Researcher: The target is a thioredoxin domain-containing protein from Flavobacterium, possibly just one domain of it: MKNLKLVVALFLVSFGAFAQTESKVYAVVTKADWCPTCKEHGTRVITEVLPLYKEPVVSILVYDVTDSETKKASSVALESLGIDKEITKRNVTGEIAFINAKTKKIISRISVAKSNEQIKKAFDQAIIKSKLN

The starting binder is a nanobody, numbered sequentially along its chain: QVQLQESGGGLVQPGGSLRLSCSASGSISSFDFVGWYRQALGKQRELVANITSGGSTKYIDSVKGRFTISRDNAKNMVYLQMNSLKPEDTAVYFCNAIRLGNISNNAFGLYWGQGTQVTVSS

Co-folded model of the target and the binder:
Amino acid sequence: MKNLKLVVALFLVSFGAFAQTESKVYAVVTKADWCPTCKEHGTRVITEVLPLYKEPVVSILVYDVTDSETKKASSVALESLGIDKEITKRNVTGEIAFINAKTKKIISRISVAKSNEQIKKAFDQAIIKSKLN
Amino acid sequence: QVQLQESGGGLVQPGGSLRLSCSASGSISSFDFVGWYRQALGKQRELVANITSGGSTKYIDSVKGRFTISRDNAKNMVYLQMNSLKPEDTAVYFCNAIRLGNISNNAFGLYWGQGTQVTVSS
């Protein structure tokens, strides 16, 4: 009996807190097969950094601008999320753009040429900043 | 949706060997990378070894010469042979698969197993 009342109270508080503290960042990686920075650093970032960040807090998206076909194909998810225009305003390959999922606005950017620790810090800071808006 | 399941973890003495297996519910030949990561208590998860679709392998320095990654595409299996085990190798080991390819609508394809504990202790 006491445990049921406590469970109901905790459930109500948790529900409200959960709704207020939800956070999500889109991390959009712009790449191309002809991009020197992507060739030199891409595999390291893809295998050593990106796998550490996952749903529901971070959604990682690839924007492949190698040619018109890859660009069209990879833009479908960006369009459905309403972030395609923010990404296409700046078309720099070998870069990760962090976007606030609620506001659809750019939080920050970082080159894949930076160290693993610098890129991890950029992810962590983007997550923190997404909670402030 | 591809599911990954690890097996072969356990308790072993220093200098011993274990072979980890990862079973995939679908074709592993379509992934750009398949591999193993580990997470020691209180530490960040780290790459251990991976193998590309073309068969190229990569190992972190601390396991080179002791660990061997392999794959069997026909059986949808990925293996990690771990020899000369050290206490520092104690961690939960995770199977992982990554798909990057030019796909009509794709976000970054990232798949994890649930992990298997490896404990190296005298």

Modeller: All structures and effects on binding here come from computation, not experiment.

Researcher: In the binder's CDR3, F108 lies against target I46, L50, I60 and V62, with a backbone hydrogen bond to I60. Is predicted binding worse or better with F108I?

Modeller: Neither, it is about the same. Isoleucine keeps only the side-chain contacts with I60 and V62, while binder I103 settles against target A73. Another sizeable hydrophobic residue seems adequate here. The starting sequence remains the working design.

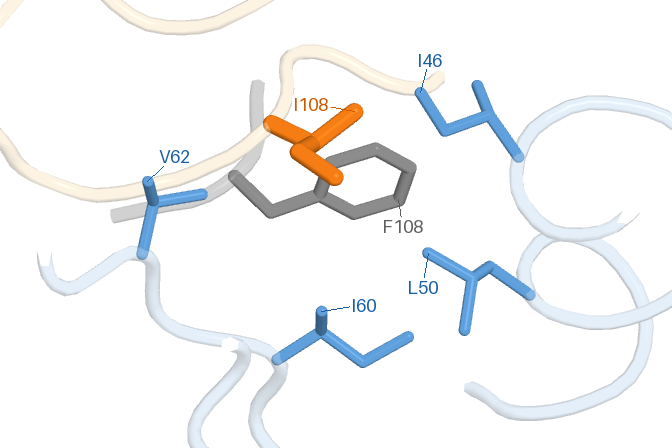
F108I beside target I46, L50, I60 and V62, with the old side chain gray, the new one orange and target residues blue. Each close-up shows one of several predicted models, with close polar atoms joined by dashes; only those that persist from model to model count as bonds in the text.

Researcher: Binder N105, also in CDR3, grazes target A73, V76 and A77. Is the N105G/F108P variant predicted to bind worse than the working design?

Modeller: Yes, far worse. G105 makes no lasting contact, and P108 touches only target V62. Proline is small and has no backbone NH to donate, which may matter beside a target strand, but the two mutations' effects can't be separated.

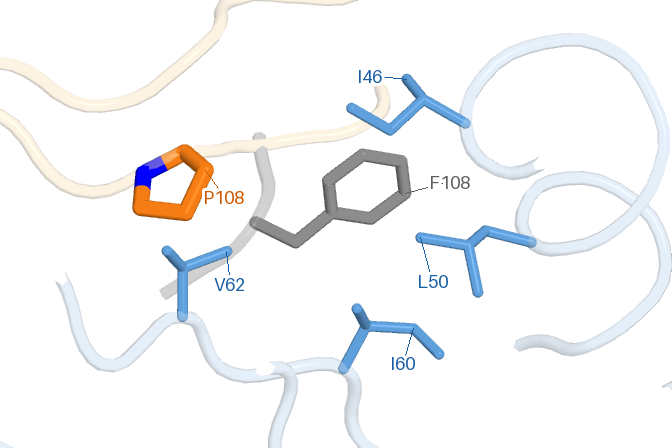
F108P with target I46, L50, I60 and V62.

Researcher: In CDR1, binder F33 covers T43, I46 and T47 on a target helix. Does F33I improve predicted binding?

Modeller: No, it declines sharply. Isoleucine reaches only T47, and binder Q44 loses its hydrogen bond to target K120. A short, branched side chain probably can't span the helix surface as the ring does.

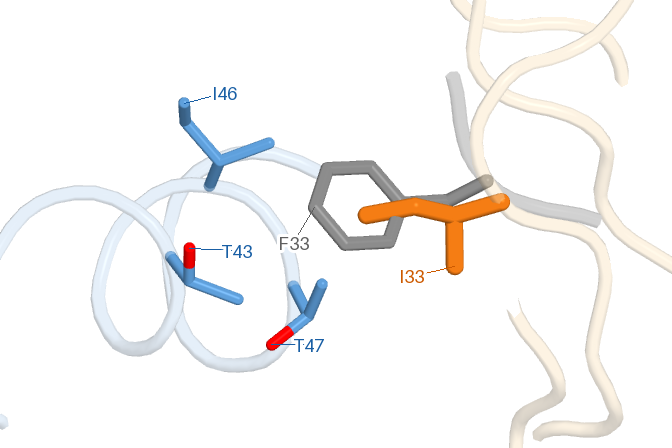
F33I with target T43, I46 and T47.

Researcher: F33M/I103F changes that same ring and a binder CDR3 residue that only brushes target A73. Would you tag its prediction better, worse or tie?

Modeller: Worse, by a wide margin. M33 touches target T43 and T47 but misses I46, F103 still only brushes A73, and the bond to target K120 goes again. That fits a need for the ring at 33, though I103F may contribute. The working design stays unchanged.

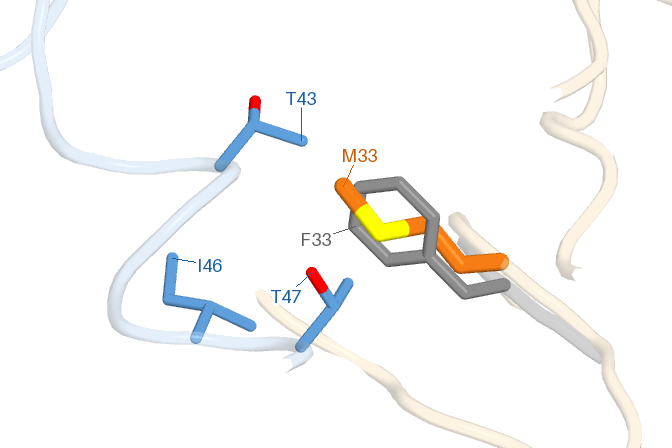
F33M with target T43, I46 and T47.

Researcher: Binder N106, in CDR3, has only a glancing contact with target V62. Is the N106P variant a stronger or weaker binder in the model?

Modeller: Stronger. Proline rests on target A73, and binder I103 gains target E69 and T70, although binder F108 slips off target I46. A nonpolar side chain probably suits this patch better than an amide. N106P joins the working design.

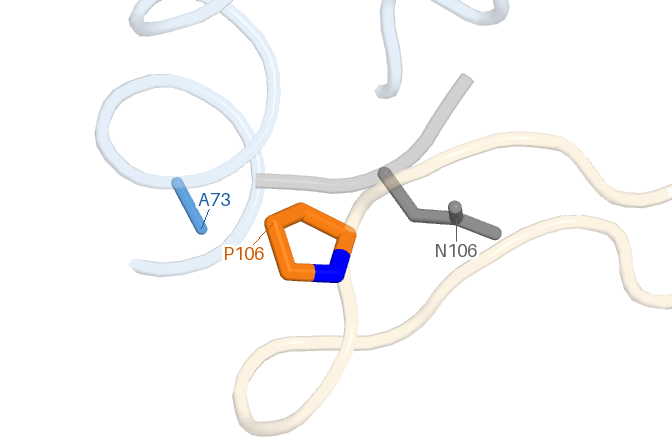
N106P with target A73.

Researcher: In CDR2, binder N50 is just within reach of target T47. Should I expect N50I to boost binding?

Modeller: No, expect little change. Isoleucine does sit against T47, but the added contact brings no predicted benefit, so N50 stays.

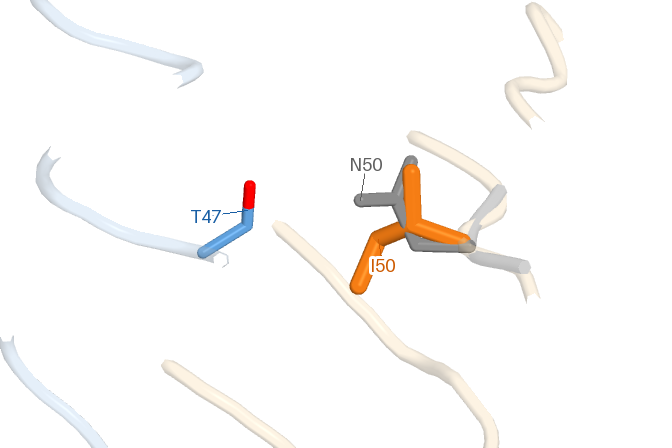
N50I with target T47.

Researcher: Binder L100, in CDR3, leans on target I46. Is predicted binding worse or better with L100F?

Modeller: Essentially unchanged. The ring keeps I46 and extends to target V29, K31 and V62. The contacts don't explain why that wider reach gains nothing. Leucine is retained.

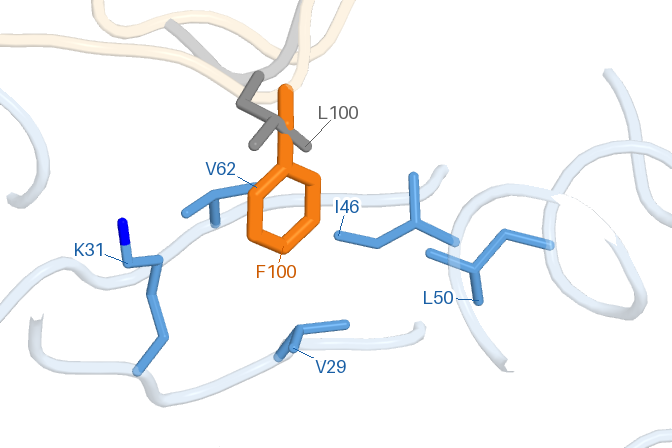
L100F with target V29, K31, I46, L50 and V62.

Researcher: Further along CDR3, binder L110 touches target P51. Is the L110F variant predicted to be worse than the working design?

Modeller: No, it's better. The ring spans target L50, P51 and I60, plausibly filling a hydrophobic patch between helix and strand. Binder P106 also gains a backbone hydrogen bond with target V62 and contact with A77, while a few contacts elsewhere lapse. The working design now carries N106P/L110F.

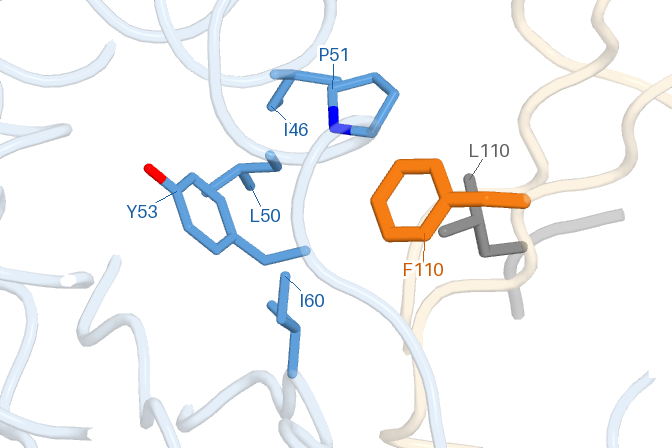
L110F with target I46, L50, P51, Y53 and I60.

Researcher: Binder F108 now contacts target I46, L50, I60, L61 and V62, and still bonds to the I60 backbone. Does F108A improve predicted binding?

Modeller: No, it falls steeply. Alanine hardly reaches I60, and the backbone bonds to target I60 and V62 both disappear. Since isoleucine was tolerated earlier, hydrophobic bulk probably matters more than aromaticity here, perhaps by holding the loop against the strand.

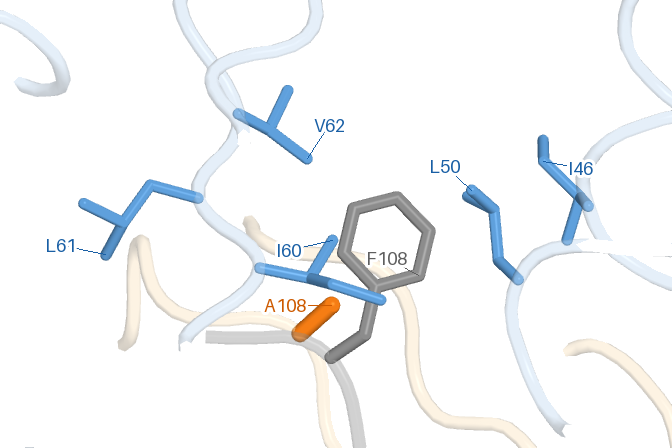
F108A with target I46, L50, I60, L61 and V62.

Researcher: F110Y adds a hydroxyl to the binder ring lying on target L50, P51 and I60. Is the prediction better, worse or a tie?

Modeller: Much worse. Tyrosine hydrogen-bonds to the backbone of target I46 and keeps L50 and P51, but leaves I60, and the binder shifts. Binder F33 loses target I46, and binder P106 loses its bond to target V62. Accommodating the hydroxyl seems to cost more than its new bond returns.

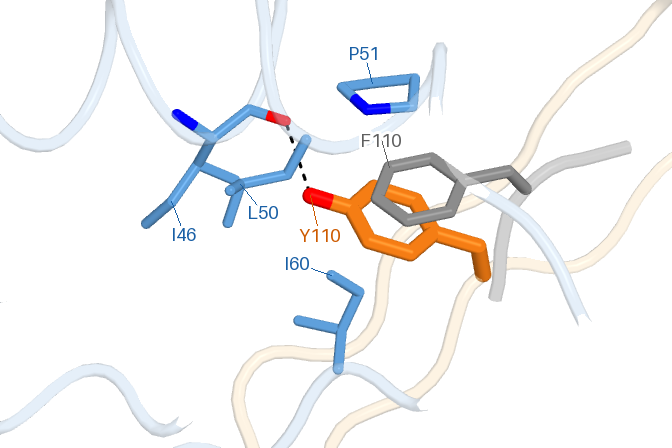
F110Y with target I46, L50, P51 and I60.

Researcher: Binder P106 has that backbone bond to target V62 and touches A77. With the ring at 110 enlarged too, is P106Y/F110W modelled as stronger or weaker?

Modeller: Much weaker. Y106 keeps the bond and lies on target A73 and S74, and W110 touches the same residues as phenylalanine. However, binder F108 loses target L61 and its backbone bond to I60. The extra bulk may displace the loop, but either mutation could be responsible.

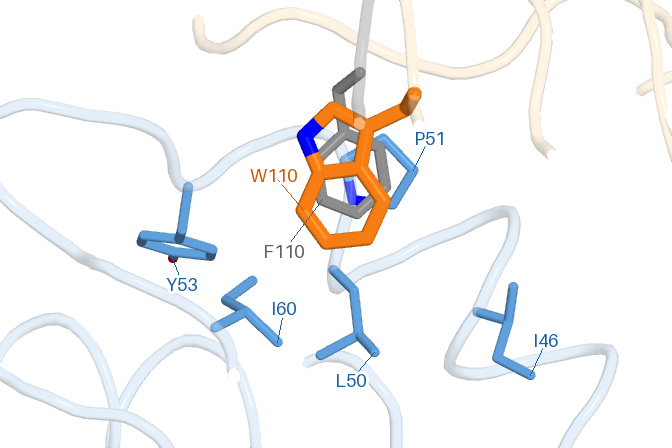
F110W with target I46, L50, P51, Y53 and I60.

Researcher: Binder I103 sits against target D64, T70 and A73. Should I expect a boost from I103N/F110D, which makes both it and position 110 polar?

Modeller: No, expect a large decline. N103 keeps only A73. D110 forms a salt bridge with target K54 but abandons L50, P51 and I60, and binder F108 loses target I46, L61 and V62. The charge pair probably can't replace the nonpolar contact lost across both mutations.

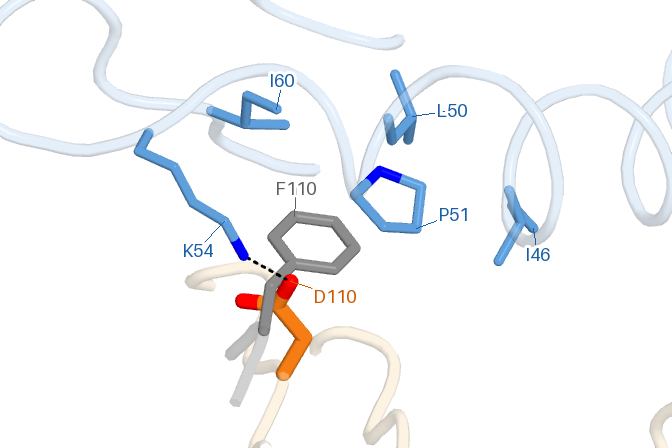
F110D with target I46, L50, P51, K54 and I60.

Researcher: Binder F110 still covers target L50, P51 and I60. Is predicted binding worse or better with F110P?

Modeller: Far worse. Proline touches only P51, and binder F108 comes away from target L61 and V62. This suggests the ring at 110 also helps seat F108. The working design is still N106P/L110F.

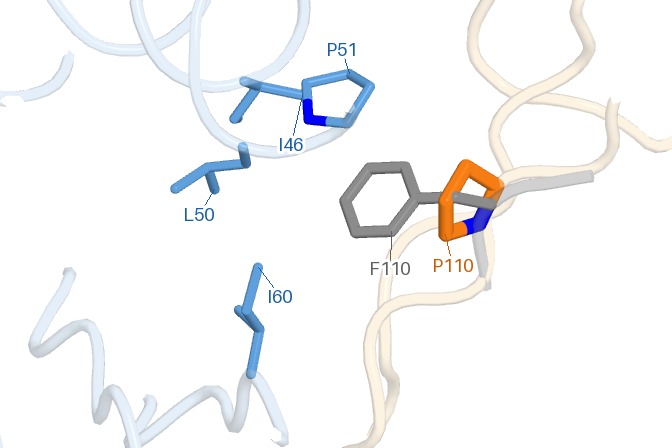
F110P with target I46, L50, P51 and I60.

Researcher: In CDR3, binder N102 skims target V62, while P106 bonds to its backbone and touches A77. Is the N102S/P106I variant predicted to bind worse?

Modeller: No, better. I106 keeps the backbone bond and nestles among target L61, V62, S74, A77 and L78, though binder F108 loses target I46. S102 only skims V62, like the asparagine. Isoleucine filling the space between strand and helix is a plausible cause, but neither mutation is tested alone. Both enter the working design.

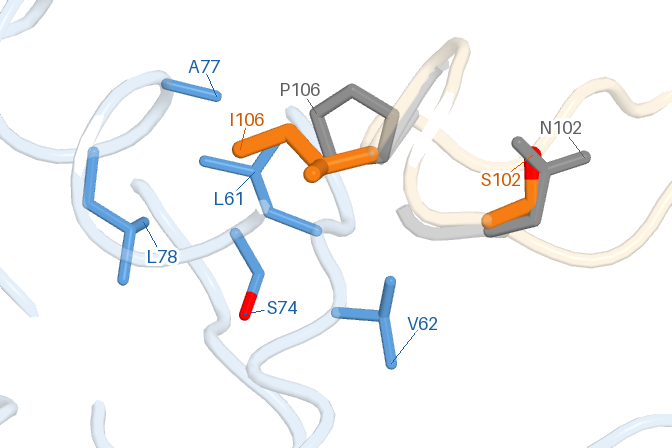
P106I and N102S with target L61, V62, S74, A77 and L78.

Researcher: Binder G101, in the same loop, makes faint contact with target V62. Does G101L improve predicted binding?

Modeller: No, it drops heavily. Leucine finds no stable partner. Binder F33 loses target I46, binder I106 loses target L78, and binder F108 loses its backbone bond to target I60. Glycine may permit a loop shape that leucine can't adopt.

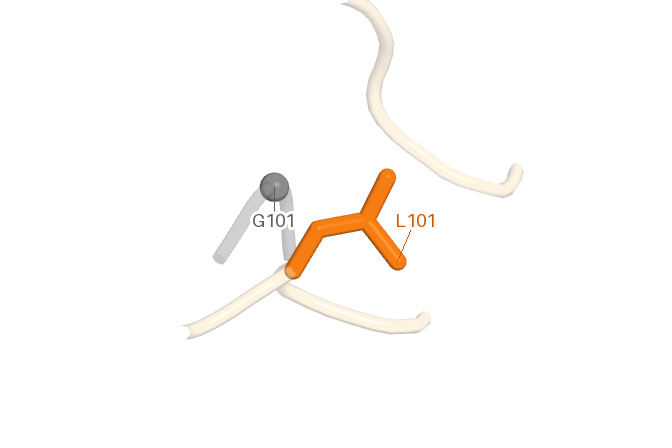
G101L, with the old binder laid onto the new pose and no target residue near enough to draw.

Researcher: F110L restores the binder's original leucine in place of the ring on target L50, P51 and I60. Is the prediction better, worse or a tie?

Modeller: Worse. Leucine holds only P51. Binder F108 regains target I46 but loses L61 and V62, and binder I106 loses its side-chain contact with V62. Again, phenylalanine appears to support the loop's fit along the strand, so it stays.

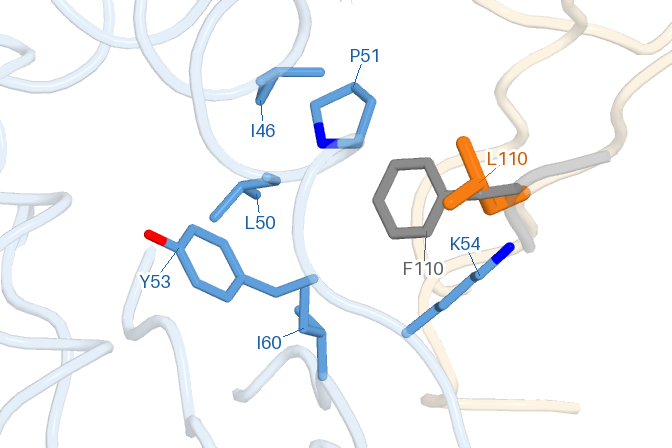
F110L with target I46, L50, P51, Y53, K54 and I60.

Researcher: Which design is best overall?

Modeller: N102S/N106I/L110F, which has a confidently modelled interface and is predicted to bind far better than the start: QVQLQESGGGLVQPGGSLRLSCSASGSISSFDFVGWYRQALGKQRELVANITSGGSTKYIDSVKGRFTISRDNAKNMVYLQMNSLKPEDTAVYFCNAIRLGSISNIAFGFYWGQGTQVTVSS

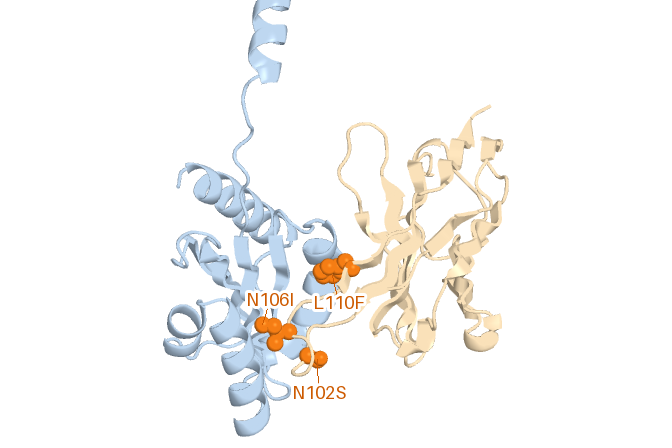
The final complex, with the target pale blue, the binder pale orange and side chains that differ from the start as orange spheres.

Researcher: What does this target want from a binder?

Modeller: The predictions favor a hydrophobic CDR3 laid along the target's I60–V62 strand, with backbone hydrogen bonds from binder 108 to I60 and from binder 106 to V62. Binder 110 does best with phenylalanine, covering target L50, P51 and I60. Position 108 needs hydrophobic bulk, and isoleucine at 106, alongside S102, reaches target A77 and L78. The predictions also favor keeping G101, and F33 over target T43, I46 and T47.

Binder Y37's hydrogen bond to the target T47 backbone and binder K58's salt bridge with target E48 are present in both the starting and final models, though their importance is untested. Extra nonpolar contact at binder 50 or 100 brings no predicted gain. The predictions argue against shrinking 33, 108 or 110, putting a bulky residue at 101, or trading the nonpolar fit at 110 for a hydrogen bond or, probably, a salt bridge.